Editing a minibinder against a YD repeat-containing protein

Target, a YD repeat-containing protein from Alphaproteobacteria, or possibly one domain of it: MNASVFDSVLLRDALGVSELMTSRYAYDANGNVEYIGLAKPGTSEDAPGWLIRKIAYDAQQRPASIKFPDGRANIGQVWDARAGYTYL

Starting design, an 89-residue minibinder: SKSPRELVREIIILLKQLKLEEGEEKEQIRQQIVELLKQLDNDPNTPQEAKRLIKNAVKIYENIEKLDYVEGSLVFKPLVKGAIKEVLQ

Modelled complex:
């Protein structure tokens, strides 16, 4: 995946209304969003092309950190593999 | 009182304005978005998945000071957009 796709995702996310991206949300047992994935429309959940963030929560279930696979906002991730990455 | 669709249209307008403003004006716009999200969450006609996304968006906003602000903003917007999609679909 190239840098222009990465820049496009960040720019569209920053514009406040992104109709050109598909999104996925995964929740923990408390109903808190744990993972957010963004990809080009039509990208399969088992295919590379996702930008995935993990949100960690403190003991009071307040958001405490937001991290990425290998500490980098890369777009080559697979949504179905989200739990297996190292989030930094 | 406004319907969920009317509330969503106002939120979309504010999201567009958020991109155009700086400083204190931007924070006032975020506060207005959160107030509308709370009204949307309280409406019995708002879809449950939209409410779940709204609650998470409000949590991010209320804790933005201890999160990385840029990363917090990048999480907040997709959650709000997701809630909008659930109301409009």
């Amino acid at each position: 995946m190239n840098a222009s796709v990465f820049d496009s995702v960040l720019l569209r996310d920053a514009l406040g209304v992104s109709e050109l991206m598909t999104s996925r949300y995964a929740y923990d047992a408390n109903g808190n969003v744990e993972y957010i994935g963004l990809a080009k429309p039509g990208t399969s959940e088992d295919a590379p092309g996702w930008l995935i963030r993990k949100i960690a929560y403190d003991a009071q279930q307040r958001p405490a950190s937001i991290k990425f696979p290998d500490g980098r906002a890369n777009i080559g991730q697979v949504w179905d593999a989200r739990a297996g990455y190292t989030y930094l | 009182s406004k319907s969920p669709r009317e509330l969503v249209r106002e939120i979309i307008i504010l999201l567009k304005q958020l991109k155009l403003e700086e400083g204190e004006e931007k924070e006032q716009i975020r506060q207005q978005i959160v107030e509308l999200l709370k009204q949307l969450d309280n409406d019995p006609n708002t879809p449950q998945e939209a409410k779940r996304l709204i609650k998470n968006a409000v949590k991010i906003y209320e804790n933005i000071e201890k999160l990385d602000y840029v990363e917090g903003s990048l999480v907040f917007k997709p959650l709000v957009k997701g809630a909008i999609k659930e109301v409009l679909q």

The binder's third and fourth helices lay across the target's strands and loops. Binder Asn56 hydrogen-bonded to the backbone of target Gly31 and Val33, Leu67 rested on target residues Pro63 to Ile66, Glu71 on target Ile66 and Phe68, and Leu79 on target Tyr25, Val33 and Ile36. All structures and changes in binding here are predictions, and none was measured. Each design was made from, and compared with, the best design so far. Residues belong to the binder unless assigned to the target.

Design 1. Asparagine in place of both Lys59 and Gly72 had no clear predicted effect, and neither edit was kept. In helix 3, Asn59 lost the lysine's hydrogen bond to target Asn32 but still met target Pro63 and the Gln61 backbone. Asn72 found no steady partner, while Leu74 gained a backbone hydrogen bond with target Arg53.

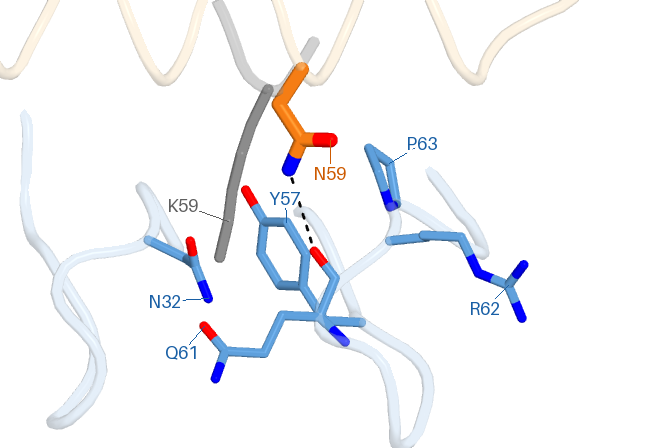
Asparagine (orange) in place of Lys59 (gray), with target residues in blue, including Asn32, Gln61 and Pro63. The close-ups each come from a single predicted structure, whose polar contacts are dashed; the discussion ignores those that don't recur across predictions.

Design 2. With phenylalanine in place of Lys19, serine in place of Leu79 and aspartate in place of Lys81, the predicted effect was strongly negative. The design could not be placed reliably and was dropped. Of the original residues, only Leu79 in helix 4 had packed substantially against the target, so trading its hydrophobic bulk for a small polar group was a plausible cause.

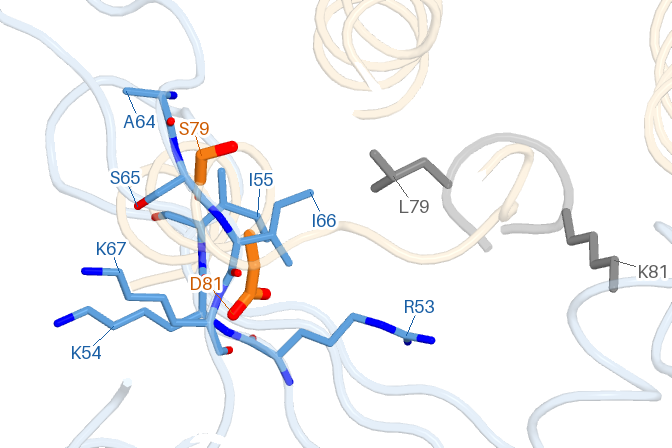
Asp81 and Ser79, overlaid on the earlier pose, with target Arg53, Ile55 and Ile66.

Design 3. Lysine in place of Leu74 and arginine in place of Lys81 gave a better predicted binder. Lys81 had lacked a steady partner, whereas Arg81 reached from helix 4 to pack on target Leu15 and Glu19. Lys74 packed on target Arg53, despite their like charges. Either edit could have helped, and both were carried forward in the new best design so far.

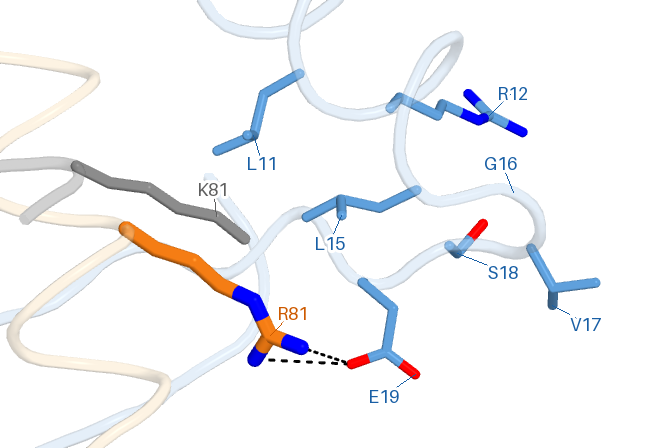
Arginine in place of Lys81, with target Leu15, Ser18 and Glu19.

Design 4. Glutamine in place of Arg52 and arginine in place of Lys74 left predicted binding about level, so they were set aside. Gln52 lay on target Tyr27 as the arginine had, although Glu49 lost its hydrogen bond to that tyrosine. Arg74 stayed near target Arg53 without packing on it.

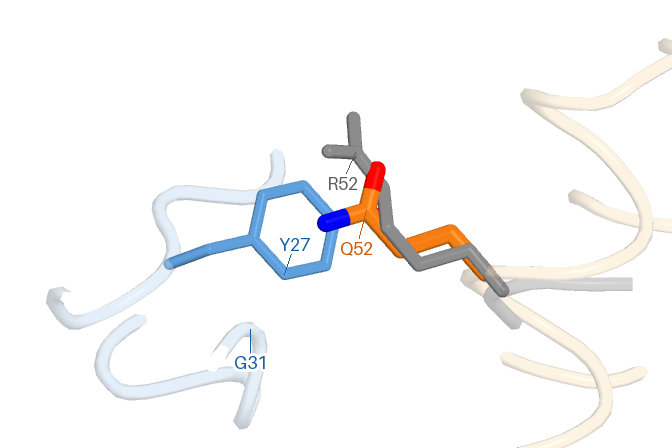
Glutamine in place of Arg52, with target Tyr27 and Gly31.

Design 5. Phenylalanine in place of Leu15, with aspartate in place of Leu67, made a much poorer predicted binder that was discarded. In helix 1, Phe15 packed on the target's own Leu15. In the loop after helix 3, however, Asp67 lost the leucine's hold on target Pro63 to Ile66, and Glu71 lost its contacts with target Arg53 and Phe68. A short, charged side chain probably suited that largely nonpolar patch badly.

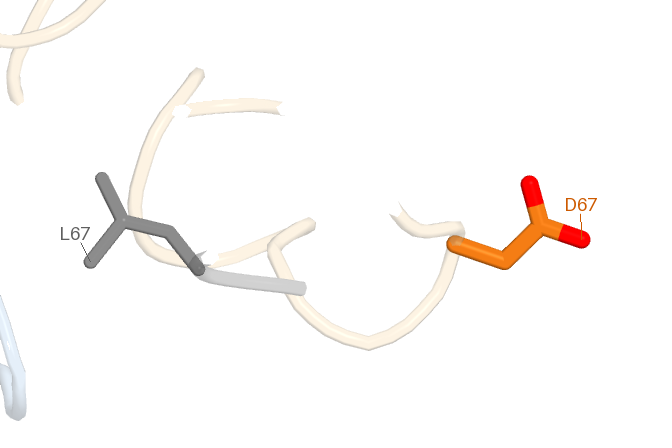
Aspartate in place of Leu67, with the old binder overlaid on the new pose and no target residue near enough to draw.

Design 6. For leucine in place of Lys59, aspartate in place of Tyr61 and serine in place of Gly82, the predicted effect was positive. Leu59 gave up the lysine's hydrogen bonds but still packed on target Pro63, and position 61 stayed off the interface. Where glycine had only grazed target Tyr25, Ser82 packed on it and hydrogen-bonded to it and to target Ser23. Pro78 gained contact with target Ile36, while Val75 and Leu79 lost it, and Leu79 also left target Val33. All three edits were kept, their separate effects unresolved.

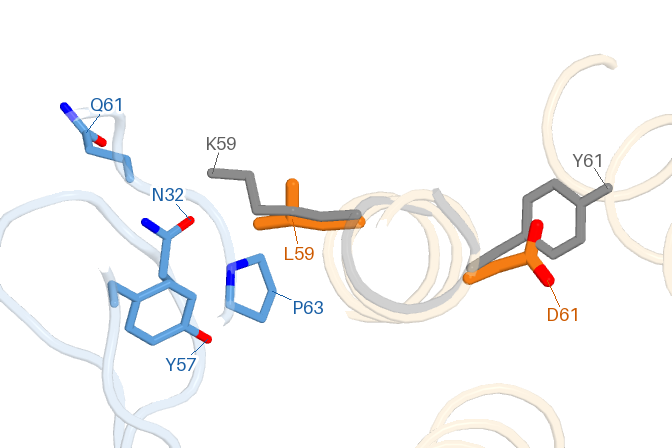
Leu59 and Asp61 in place of lysine and tyrosine, with target Asn32, Gln61 and Pro63.

Design 7. Valine in place of Ile12 and arginine in place of Lys19 made little predicted difference and were not retained. Val12 touched target Leu10 and Ala14 as well as Leu11, and Arg19 hydrogen-bonded to the backbone of target Asp13 and Ala14, which the lysine had not done. The extra contacts from helix 1 did not explain the flat result.

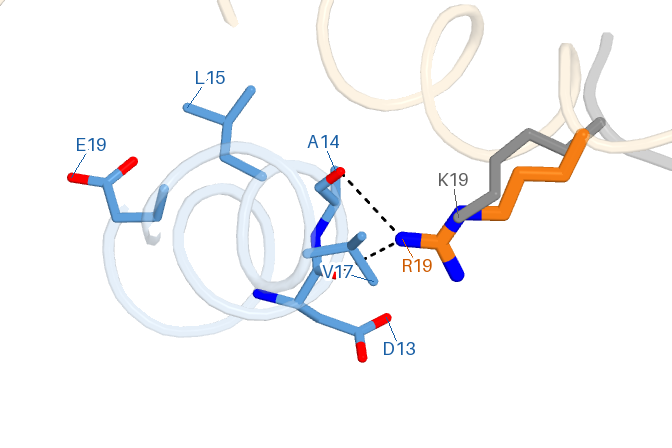
Arginine in place of Lys19, with target Asp13, Ala14 and Leu15.

Design 8. The design with phenylalanine in place of Leu15 and asparagine in place of Pro78 was a better predicted binder, and became the best design so far. Phe15 reached target Leu15, where leucine had made no steady contact, plausibly covering exposed hydrophobic surface. Asn78 kept the backbone hydrogen bond to target Tyr25 but shed the proline's packing on target Ile36 and Leu38. Val75 regained target Ile36, and Ser82 lost its bond to target Ser23. Neither edit was isolated, but Phe15's presence here pointed to Asp67 as the trouble in design 5.

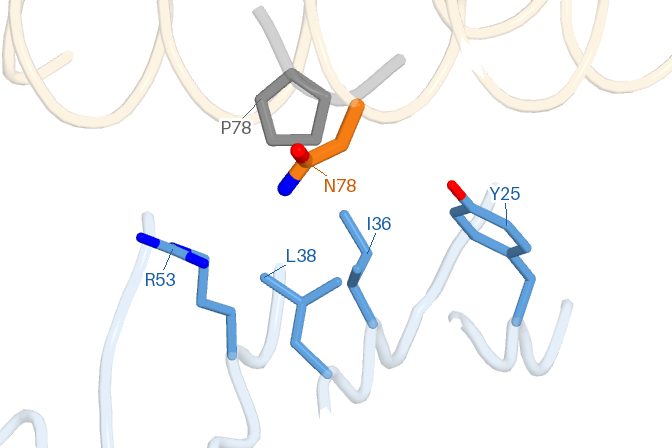
Asparagine in place of Pro78, with target Tyr25, Ile36 and Leu38.

Design 9. Glutamine in place of Arg9 and arginine in place of Lys19 were neutral in prediction and were left behind. Gln9 lost the salt bridge to target Asp7, while Arg19 bonded to the backbone of target Asp13, as the lysine now did. The salt bridge appeared dispensable.

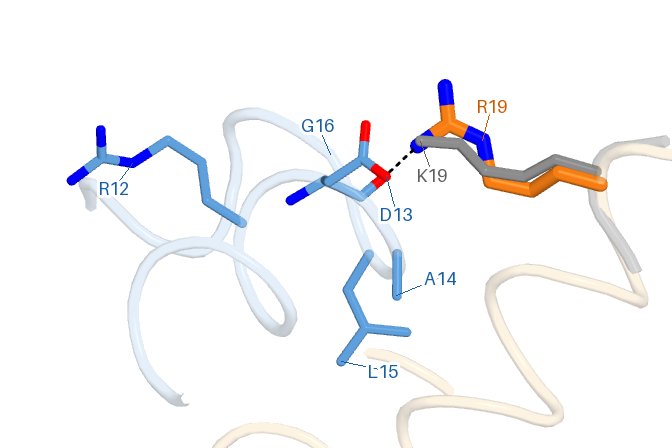
Arginine in place of Lys19, with target Arg12, Asp13 and Ala14.

Design 10. Leucine in place of Ile12, histidine in place of Arg52 and leucine in place of Glu71 had a large negative predicted effect and were rejected. Leu12 spread onto target Ala14 and Leu15, and His52 added a hydrogen bond to the backbone of target Gly31. Leu71, though, lost the glutamate's salt bridge to target Arg53 and its packing on target Ile66 and Phe68, making it the likeliest cause.

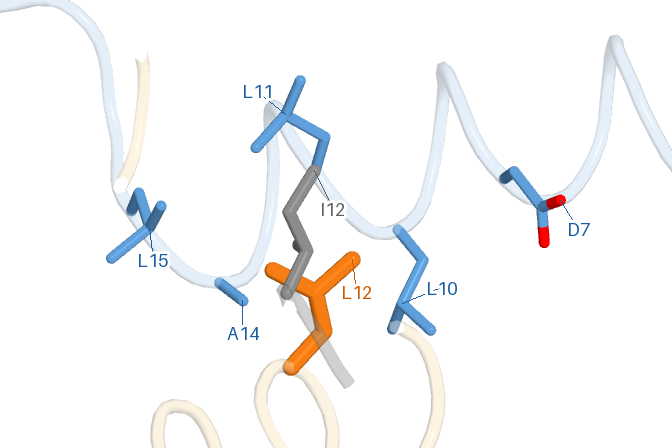
Leucine in place of Ile12, with target Leu10, Leu11, Ala14 and Leu15.

Design 11. Tyrosine in place of Lys66 and tryptophan in place of Glu71 produced a far poorer predicted binder, which went no further. No trustworthy complex emerged, so the new contacts were unknown. The tyrosine removed a like charge near target Arg62, but tryptophan could not supply the negative charge that had paired with target Arg53, and either ring may have been too bulky.

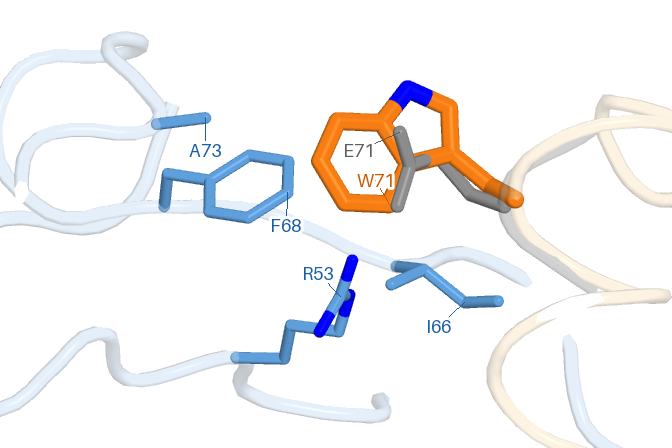
Tryptophan in place of Glu71, overlaid on the earlier pose, with target Arg53, Ile66 and Phe68.

Design 12. With isoleucine in place of Leu59, lysine in place of Glu71 and histidine in place of Leu88, the predicted effect was sharply negative, and the edits were dropped. Ile59 still packed on target Pro63, and His88 merely brushed the target. Lys71 retained the packing on target Ile66 and Phe68 and bonded to the Ile66 backbone, but could not form the salt bridge. Alongside designs 10 and 11, this suggested that the negative charge mattered, though position 71 was never edited alone.

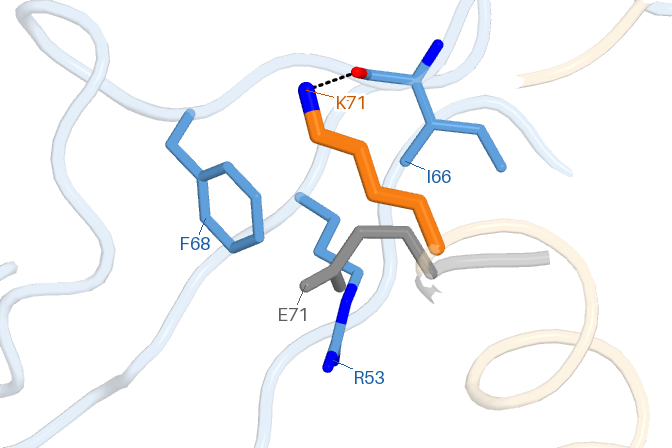
Lysine in place of Glu71, with target Arg53, Ile66 and Phe68.

Design 13. Leucine in place of Glu49, phenylalanine in place of Leu59 and glutamate in place of Ile84 gave a much poorer predicted binder, also discarded. Its position on the target was too uncertain to read. Glu49 had hydrogen-bonded to target Tyr27, Leu59 had rested on target Pro63, and Ile84 had scarcely reached target Leu11. Those contacts did not single out a cause.

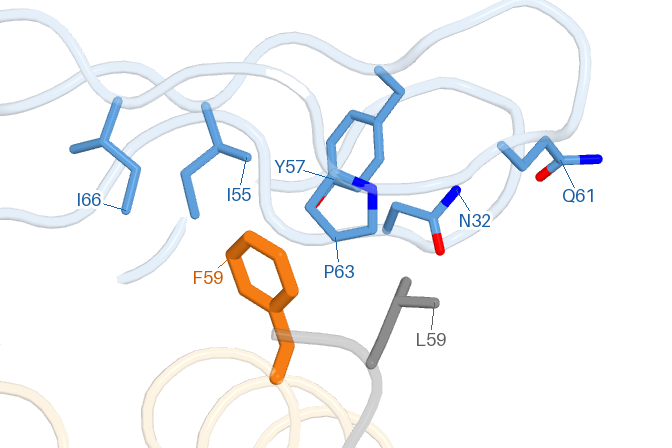
Phenylalanine in place of Leu59, with target Asn32, Tyr57 and Pro63.

Design 14. Tyrosine in place of Leu59 and glutamine in place of Lys66 left the prediction essentially unchanged and were not adopted. Tyr59 extended across target Gln61 to Pro63 and bonded to the Gln61 backbone, so a ring could fit here. Gln66 exchanged a like charge near target Arg62 for a hydrogen bond to the backbone of target Pro63. Glu49 lost its bond to target Tyr27.

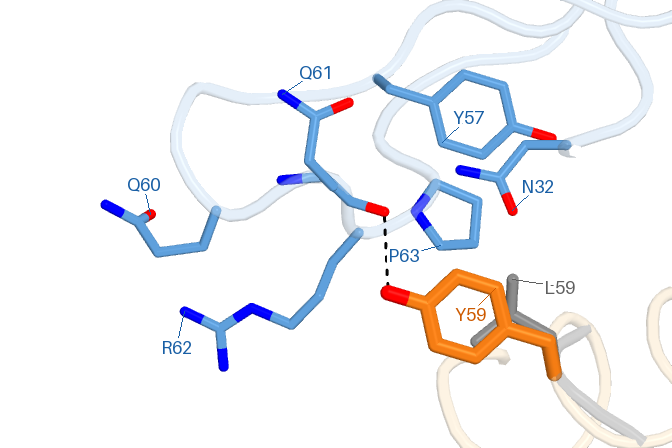
Tyrosine in place of Leu59, with the old binder overlaid on the new pose, beside target Gln61, Arg62 and Pro63.

Design 15. Glutamate in place of Lys19 and methionine in place of Lys77 yielded neither a better nor a poorer predicted binder, and the lysines stayed. Position 19 lost its hydrogen bond to the backbone of target Asp13, and position 77 its packing on target Leu15. Both contacts seemed to contribute little.

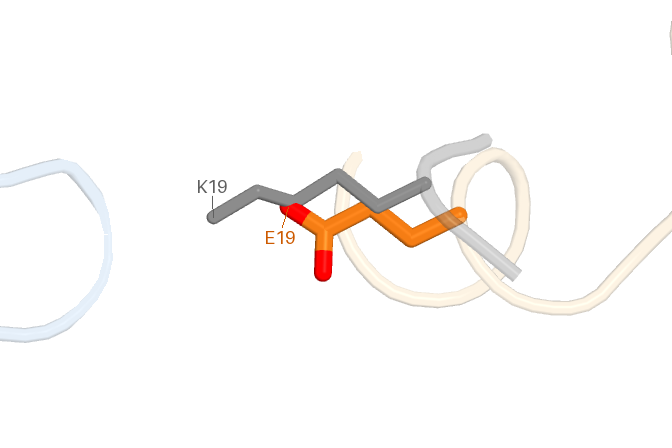
Glutamate in place of Lys19, with the old binder overlaid on the new pose and no target residue within drawing range.

Design 16. For arginine in place of Glu49 and leucine in place of Lys74, the predicted effect was negligible, and neither was taken forward. Arg49 lost the bond to target Tyr27. Restoring Leu74 removed the like charge beside target Arg53 but left only a glancing contact. Neither position looked demanding.

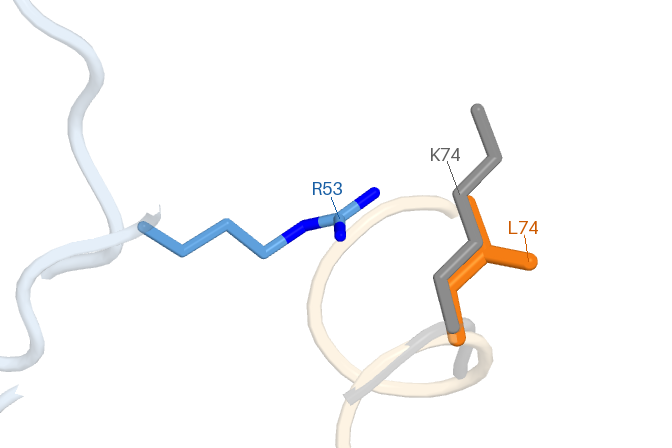
Leucine in place of Lys74, with target Arg53.

Design 17. Glutamine in place of Asn56 and phenylalanine in place of Arg81 made a comparable predicted binder, which was not kept. The longer amide still packed on target Asn32 and Val33 and bonded to the Val33 backbone, with a bond to target Asn32 replacing the one to Gly31. Phe81 held on to target Leu15 but lost the arginine's contacts with target Ser18. Preserving the core of each interaction may have been enough.

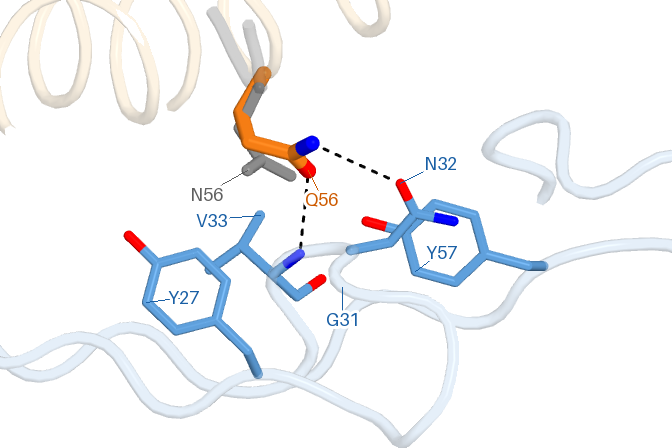
Glutamine in place of Asn56, with target Gly31, Asn32 and Val33.

Design 18. Arginine in place of Glu49, tyrosine in place of Arg52 and arginine in place of Leu79 had a strongly negative predicted effect. No dependable binding arrangement was found, and the design was abandoned. Arg49 had been tolerated in design 16, leaving Tyr52 and Arg79 under more suspicion. As in design 2, a polar side chain had replaced the leucine that packed on target Tyr25.

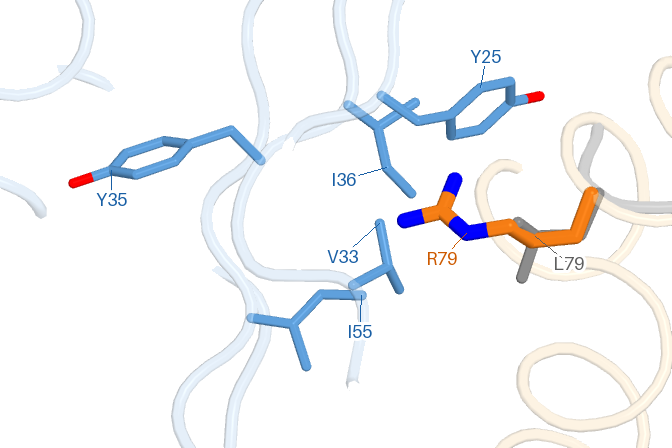
Arginine in place of Leu79, overlaid on the earlier pose, with target Tyr25, Val33 and Ile36.

Design 19. Lysine in place of Arg81 and glycine in place of Ser82 restored two starting residues with no appreciable predicted effect, and the best design so far stood. Lys81 still packed on target Leu15 but lost target Ser18, and Gly82 only skimmed target Tyr25. Meanwhile Asn78 gained hydrogen bonds to target Ser23 and Tyr25, perhaps compensating for the serine.

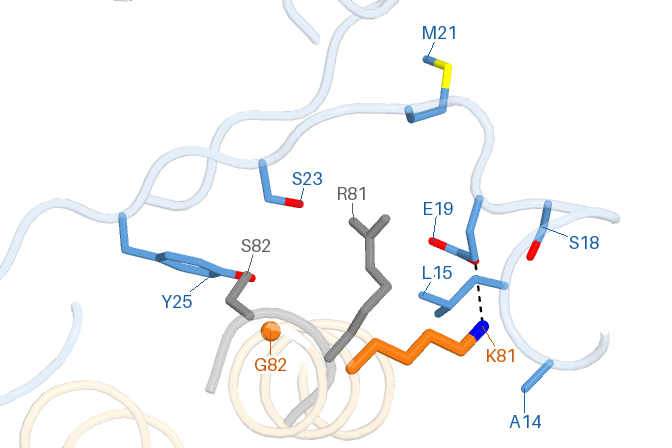
Lys81 and Gly82 in place of arginine and serine, with target Leu15, Ser18, Ser23 and Tyr25.

Design 8 was the best overall and a far better predicted binder than the start. It carried Phe15, Leu59, Asp61, Lys74, Asn78, Arg81 and Ser82, and its interface was modelled with confidence.

Final sequence: SKSPRELVREIIILFKQLKLEEGEEKEQIRQQIVELLKQLDNDPNTPQEAKRLIKNAVLIDENIEKLDYVEGSKVFKNLVRSAIKEVLQ

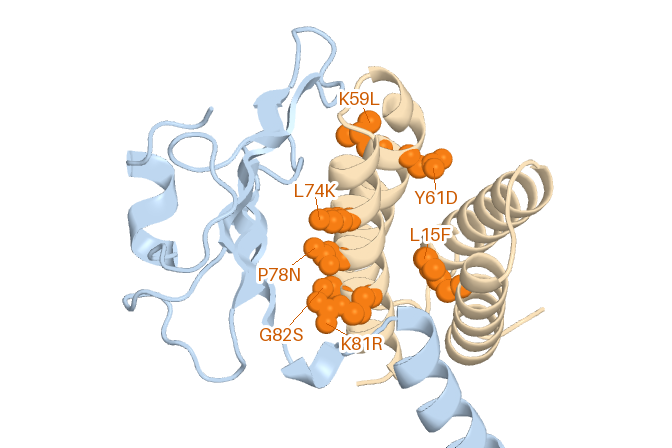
The final complex, with the target pale blue, the binder pale orange and side chains that differ from the start as orange spheres.

The predictions favored a binder with leucine at 67 against target Pro63 to Ile66, leucine at 79 against target Tyr25, and glutamate at 71 paired with target Arg53. An amide at 56, asparagine or glutamine, suited the target loop around Asn32. Leu53, Ile60, Asn63 and Val75 supplied further packing but were never varied. Improvements came with designs that extended packing onto target Leu15, through Phe15 or Arg81, or added a small hydrogen-bonding side chain near target Tyr25, although no edit was tested alone.

Positions 9, 19, 49, 74, 77 and 81 accepted quite different side chains, and extra hydrogen bonds did not reliably improve predicted binding. The predictions argued most strongly against a charge at 67, a polar side chain at 79, and loss of the negative charge at 71.